# Substitutions in a minibinder against a TIGR03086 family metal-binding protein

The target is a TIGR03086 family metal-binding protein from Pseudonocardiaceae, or possibly one domain of it.

Target sequence: MTALVDMLDEAAEGFGGLVRTVAPGQWRLPTPCPDFTALAVVEHVVESLTQYADLVNINRFDPDVTVKLADTDVFAAYRAAAVRTISVWSRDGVIAAEHPMPWGLMPGRDLFGYLVLEHVVHGWDLATTTRQHIPFSYELVRAVDAIARDHSEQVLRQPYMFAAQVQVPGDAPLLDRLIGFLGRKTSAVD

Starting binder: DEERDRRARQKLRQYPFFIAAAIKHGSEEILENLIKFLKKLAKKVDSGDSRPIQEVIDFLKELKKQ

Predicted complex (target, then binder):
Amino acid sequence: MTALVDMLDEAAEGFGGLVRTVAPGQWRLPTPCPDFTALAVVEHVVESLTQYADLVNINRFDPDVTVKLADTDVFAAYRAAAVRTISVWSRDGVIAAEHPMPWGLMPGRDLFGYLVLEHVVHGWDLATTTRQHIPFSYELVRAVDAIARDHSEQVLRQPYMFAAQVQVPGDAPLLDRLIGFLGRKTSAVD
Amino acid sequence: DEERDRRARQKLRQYPFFIAAAIKHGSEEILENLIKFLKKLAKKVDSGDSRPIQEVIDFLKELKKQ
């Protein structure tokens, strides 16, 4: 329980640092996440954070949440959303409980693990696009990799979810191997 | 058309781990409710005739048969 909160604290610190350092001309660059610019990736992460906070505070996951950000507001919006959601999900019993997703009650541990995974994977999208250092520890990446691989291969390979695995050298960094597993193209030789 | 399919793909990419999680839990009720959710999503994108979203729906229907 405490471990998942610590993981999101690290992931959010790293992701926030990436957001803060994006140069003004980089927000419109395309990312490895198809159809998403760097700005759209961060808007999606803020949307997820907002949905997670609302899931606890008003007992509803709203699939229609839409976030649009001016370039000058991106870091402040991310930080506010991250602080709020971490505070809410750190409350006693929240991670241990089940929460009402549109398709049924889901374990909070699984839901929160996916939020950590989204931060790490989209952090990679953002860092790669903006030519920044990856800010995530090996242990955080290892935990996220385990979460991702605990799913049926058949499910993961639906084209509009995760494309076929991209081959990555076995001696590449663990995060690059995870990204390839999730069907994103990597520059593993760079 | 291509633009409708692109919007549908973009919407689906917002939910990939939630869909995977719902399938992992695997109850018939959760799968049926996920199909209902995706049908509603398809109506928002292209009046219910979204090829990318329908492909996921068809996949879920096949999983229910197992």

All structures and binding changes here come from computational predictions of each variant's interface, and none is measured.

## 1. Pro16Lys/Phe17Arg/Phe37Lys

In the Pro16Lys/Phe17Arg/Phe37Lys mutant, predicted recognition of the target is far poorer than in the starting binder, which remains the parent sequence. Originally, Pro16 and Phe17 in the binder's first helix rest against the target's Met161 and Phe162, and Tyr114, Leu117 and Phe162, respectively. Phe37, in its second helix, covers the target's Pro63, Pro102 and Trp103.

The mutant cannot be placed reliably on the target. Burying three positive charges against these greasy surfaces is probably costly, although no single substitution can be blamed.

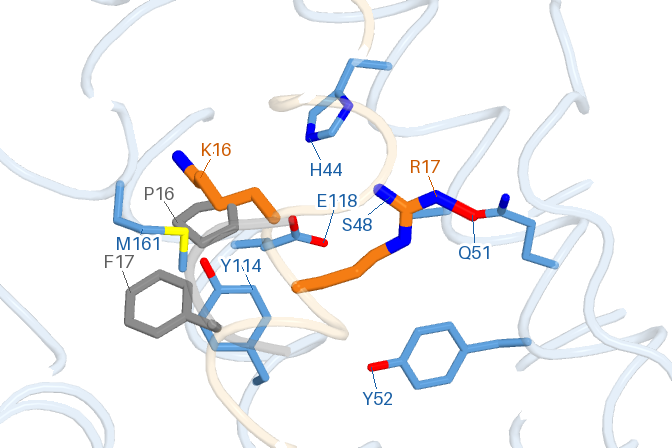
Phe17Arg and Pro16Lys near the target's His44, Tyr52, Tyr114, Glu118 and Met161, with old side chains in gray, new ones in orange and target residues in blue. Throughout, dashed lines are the polar contacts of just the one model drawn; only those that persist from model to model count as bonds in the text.

## 2. Arg6Lys

Arg6Lys is predicted to be favorable for binding and becomes part of the parent sequence. Both side chains lie against the target's Asp35, and both offer it a positive charge. The gains appear elsewhere: binder Lys24 hydrogen-bonds to the backbone of target Asp150, and binder Lys44 packs against target Asp64. The local contact does not explain the improvement.

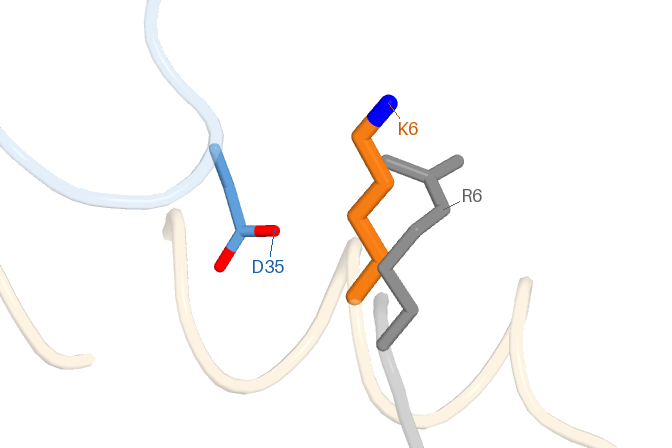
Arg6Lys beside the target's Asp35.

## 3. Asn33Trp

The Asn33Trp mutant has much weaker modelled binding than the parent sequence and is dropped. Asn33, in the binder's second helix, touches the target's Trp103, and tryptophan reaches Pro102 as well. However, binder Leu34 loses Trp103, Phe37 loses Pro102, and the more distant Phe17 loses target Leu182. The large ring seems to gain its contact by displacing its neighbors.

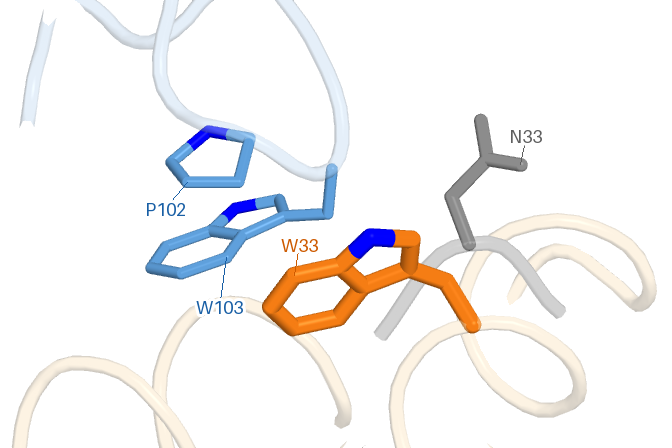
Asn33Trp with the target's Pro102 and Trp103.

## 4. Phe17Pro/Ile23Leu/Leu34Lys

The prediction places Phe17Pro/Ile23Leu/Leu34Lys far below the parent sequence, which is retained. In the parent, binder Phe17 fills a pocket lined by the target's Tyr114, Leu117, Ala148, His151, Phe162 and Leu182. Binder Ile23 meets target Val155, and binder Leu34 meets target Trp103.

No dependable bound arrangement emerges for the mutant. Proline would vacate much of the pocket and could distort the helix, while lysine puts a charge on a hydrophobic contact. Either is a plausible cause, but the three effects cannot be separated.

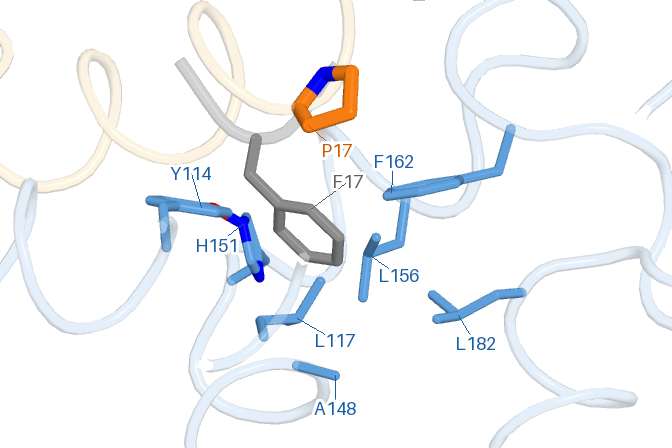
Phe17Pro among the target's Tyr114, Leu117, Ala148, His151, Phe162 and Leu182.

## 5. Phe59Val

With Phe59Val, computed recognition is about equal to that of the parent sequence, so phenylalanine stays. This third-helix position trades the target's Val155 and Gln158 for Pro159, while binder Phe17 shifts some of its pocket contacts. An aromatic ring appears dispensable here, perhaps because a smaller hydrophobic group can find a partner nearby.

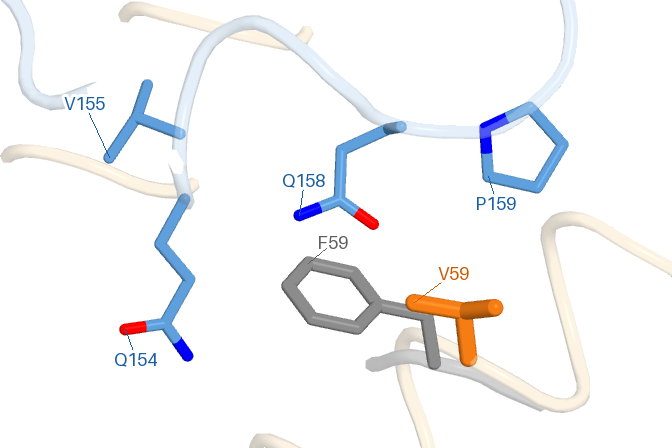
Phe59Val near the target's Gln154, Val155, Gln158 and Pro159.

## 6. Asn33Phe

Asn33Phe is predicted to be strongly unfavorable for binding and is not kept. Like tryptophan, phenylalanine adds the target's Pro102 to the existing Trp103 contact. Again, binder Phe37 loses Pro102 and binder Phe17 loses target Leu182. A new salt bridge from binder Lys11 to target Glu47 does not make up the difference. Two aromatics with the same effect suggest that bulk here disturbs how the binder sits.

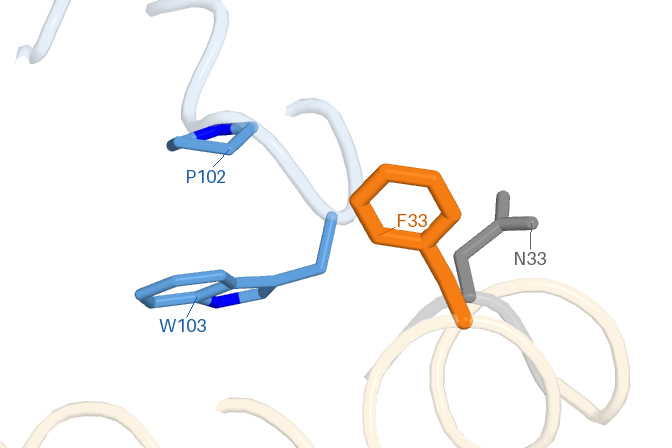
Asn33Phe against the target's Pro102 and Trp103.

## 7. Asn33Ser

For Asn33Ser, expected binding is weaker than that of the parent sequence, though less drastically than with the aromatics, and asparagine stays. Serine still touches the target's Trp103, but binder Phe17 and Phe18 lose target Leu182 and Tyr114, respectively. Crowding cannot explain this case. Taken together, the three mutants suggest that asparagine's intermediate size and polar amide fit this spot particularly well.

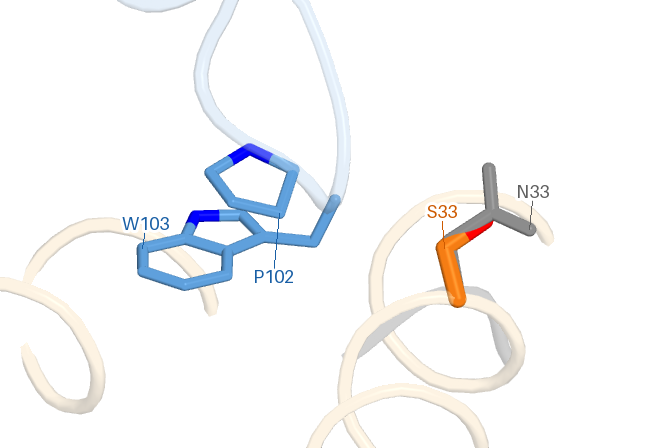
Asn33Ser next to the target's Pro102 and Trp103.

## 8. Pro16Ile

Pro16Ile comes out level with the parent sequence in the prediction and is not adopted. Isoleucine lies against the same target residues as proline, Met161 and Phe162. The site apparently accepts a modest nonpolar side chain without needing proline's rigid ring.

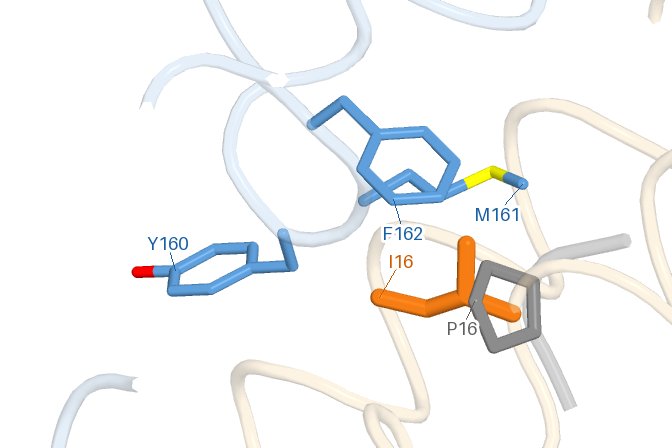
Pro16Ile by the target's Tyr160, Met161 and Phe162.

## 9. Arg9Glu

In the Arg9Glu mutant, modelled recognition is poorer than in the parent sequence, so arginine is retained. Binder Arg9 forms a salt bridge with the target's Asp35 and leans on Tyr160, whereas glutamate keeps no lasting contact. Binder Lys6 picks up a salt bridge to Asp35, but this is not enough. Reversing the charge probably replaces attraction with repulsion, besides giving up the tyrosine contact.

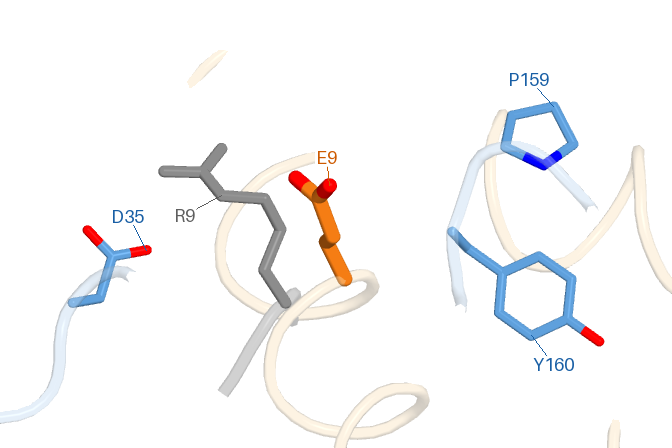
Arg9Glu near the target's Asp35, Pro159 and Tyr160.

## 10. Ile19Met

Ile19Met is predicted to be unfavorable for binding and is discarded. Either side chain at this first-helix position contacts the target's Met161. A few contacts appear elsewhere, while binder Phe17 again loses target Leu182. Branched isoleucine may hold the helix in place better than flexible methionine, but the contacts give no clear explanation.

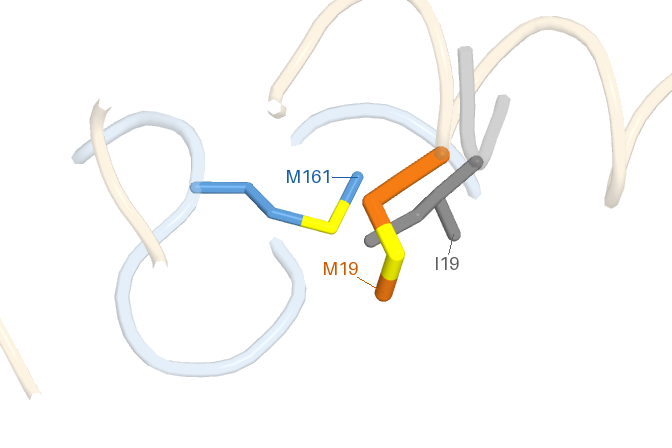
Ile19Met beside the target's Met161.

## 11. Tyr15Leu

Computed binding of the Tyr15Leu mutant is on par with that of the parent sequence, which stays unchanged. Binder Tyr15 touches the target's Phe61, while leucine finds no consistent partner. Since losing that contact costs little, this position seems to contribute less than the nearby aromatics.

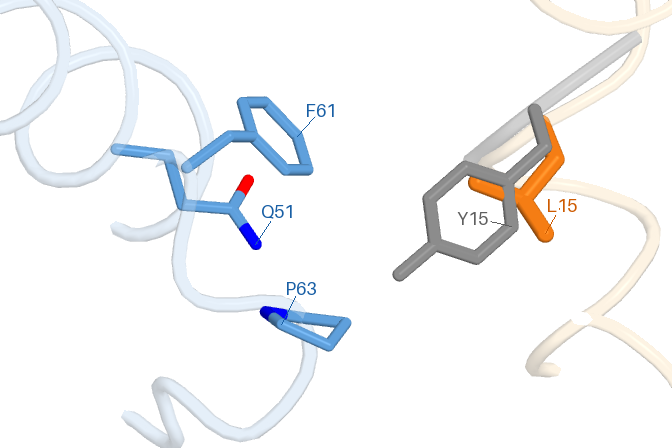
Tyr15Leu with the target's Gln51, Phe61 and Pro63.

## 12. Leu12Met

The prediction puts Leu12Met above the parent sequence, and it is carried forward. Methionine preserves leucine's packing against the target's Tyr160, and the position gains a backbone hydrogen bond to that residue. Binder Lys11 also gains hydrogen bonds to target Thr66 and the Val65 backbone, while binder Gln14 moves from target His44 and Glu47 to Gln51. The unbranched side chain may let the first helix settle more comfortably against the Tyr160 loop.

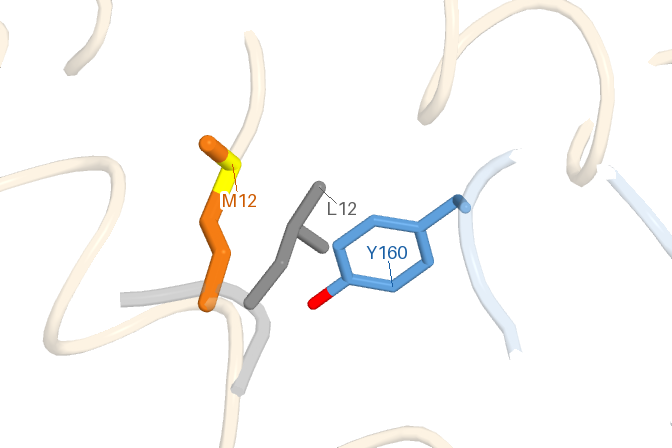
Leu12Met against the target's Tyr160.

## 13. Gln14Arg

With Gln14Arg, predicted recognition improves over the parent sequence, and the substitution is kept. Binder Gln14 has only a hydrogen bond to the target's Gln51. Arginine retains that partner, hydrogen-bonds to His44 and Ser48, forms a salt bridge with Glu47, and packs against His44, Gln51 and Phe61. Its long reach and positively charged group of hydrogen-bond donors probably suit this polar, acidic face of a target helix.

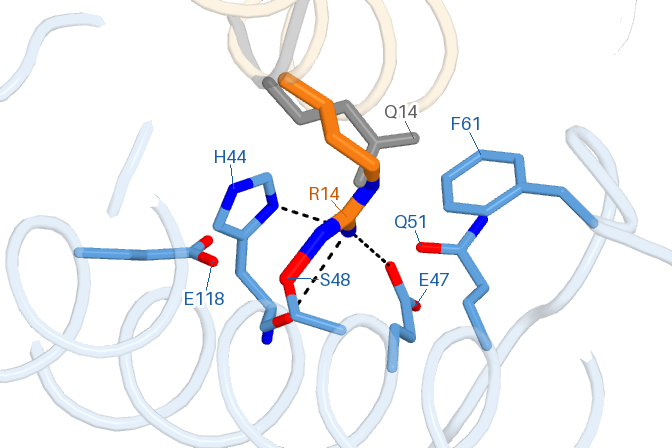
Gln14Arg among the target's His44, Glu47, Ser48, Gln51, Phe61 and Glu118.

## 14. Asp49Asn

Asp49Asn is unfavorable for modelled binding and is not kept. Neither side chain at this third-helix position makes a persistent target contact. Elsewhere, binder Arg9 loses its packing against target Asp35, and binder Lys11 loses its hydrogen bond to the target's Val65 backbone. Any effect is presumably indirect, and the contacts do not reveal its cause.

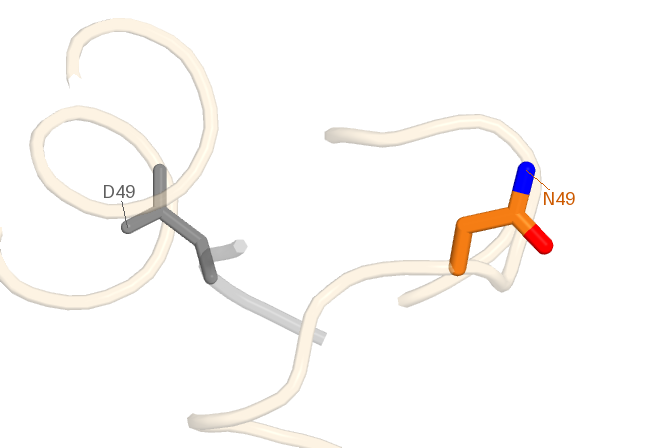
Asp49Asn, with the old binder overlaid on the new pose and no target residue close enough to draw.

## 15. His25Val/Asp49Trp/Pro52Gly

The His25Val/Asp49Trp/Pro52Gly mutant has stronger predicted binding than the parent sequence, and all three substitutions are carried forward. Binder His25 contacts the target's Met106 and Pro107 and hydrogen-bonds to Asp110, while valine keeps only Met106. Binder Trp49 reaches the target's Tyr160, which aspartate does not. Binder Pro52 rests on target Pro159 and Tyr160, but glycine only grazes them.

Tryptophan may take over from proline in covering Tyr160, though no substitution can be credited alone. The result does suggest that a negative charge at binder position 49 is not essential.

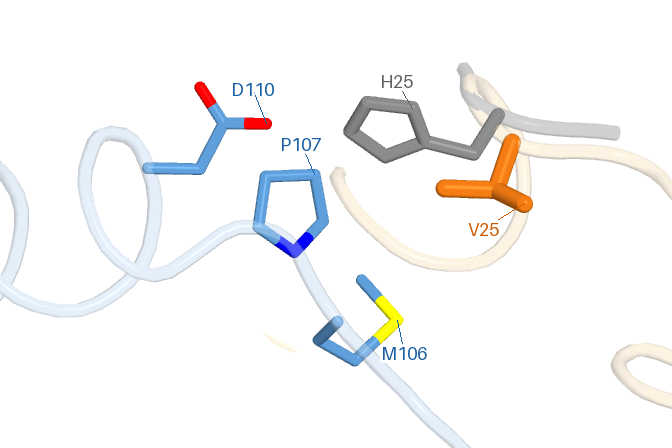
His25Val near the target's Met106, Pro107 and Asp110.

## 16. Ala20Leu

The prediction ranks Ala20Leu below the parent sequence, so alanine stays. Binder Ala20 touches only the target's His151, and leucine adds Val155, Leu156 and Met161. Meanwhile, binder Phe17 loses His151, Phe18 loses target Tyr114, and Lys11 loses its salt bridge to target Glu47. The extra bulk probably props the helix away from contacts that matter more.

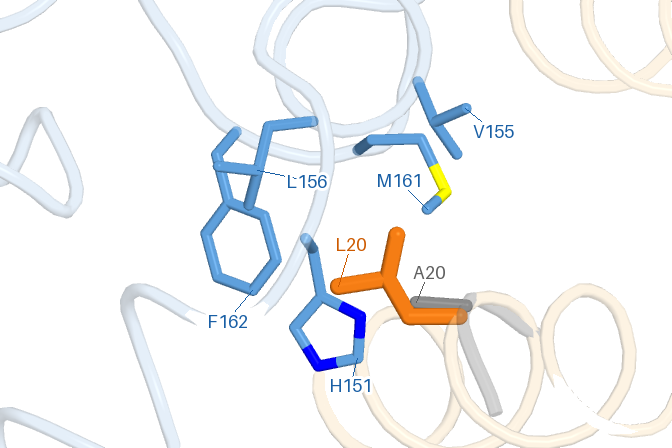
Ala20Leu among the target's His151, Val155, Leu156, Met161 and Phe162.

## The resulting binder and what the target wants

The best design carries Arg6Lys/Leu12Met/Gln14Arg/His25Val/Asp49Trp/Pro52Gly. Its predicted binding is far better than that of the starting binder, and its interface is modelled with confidence.

Final binder: DEERDKRARQKMRRYPFFIAAAIKVGSEEILENLIKFLKKLAKKVDSGWSRGIQEVIDFLKELKKQ

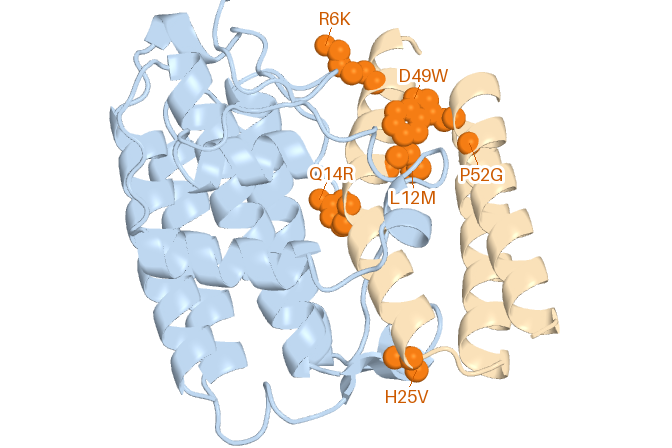
The whole final complex, with the target in pale blue, the binder in pale orange and side chains that differ from the start as orange spheres.

The predictions favor a first helix with a hydrophobic center. Binder Phe17 fills the pocket around target Tyr114, Leu117 and Phe162, and binder Phe18 lies against target Tyr52, Phe61, Met101 and Trp103. Neither is substituted alone, so their importance is inferred largely from their contacts. Around them, the binder does best with proline or isoleucine at 16, isoleucine at 19 and a small residue at 20.

On the polar side, the predictions favor positive charge at binder position 9, facing target Asp35, with lysine preferred to arginine at 6. Arginine at 14 suits the target's His44, Glu47, Ser48 and Gln51. The target's Tyr160 is well served by binder Met12 and is also covered by Trp49, whose support comes only from a combined mutant. At target Trp103, the favored arrangement is binder Asn33 beside hydrophobic Leu34 and Phe37. Binder positions 15 and 59 each tolerate a smaller hydrophobic residue.

The predictions argue against an acidic residue at binder position 9, aromatics or serine at 33, leucine at 20, and combinations that put charges or a new proline into the hydrophobic contacts. Added bulk is a poor trade when it loosens the packing of the binder's two central phenylalanines.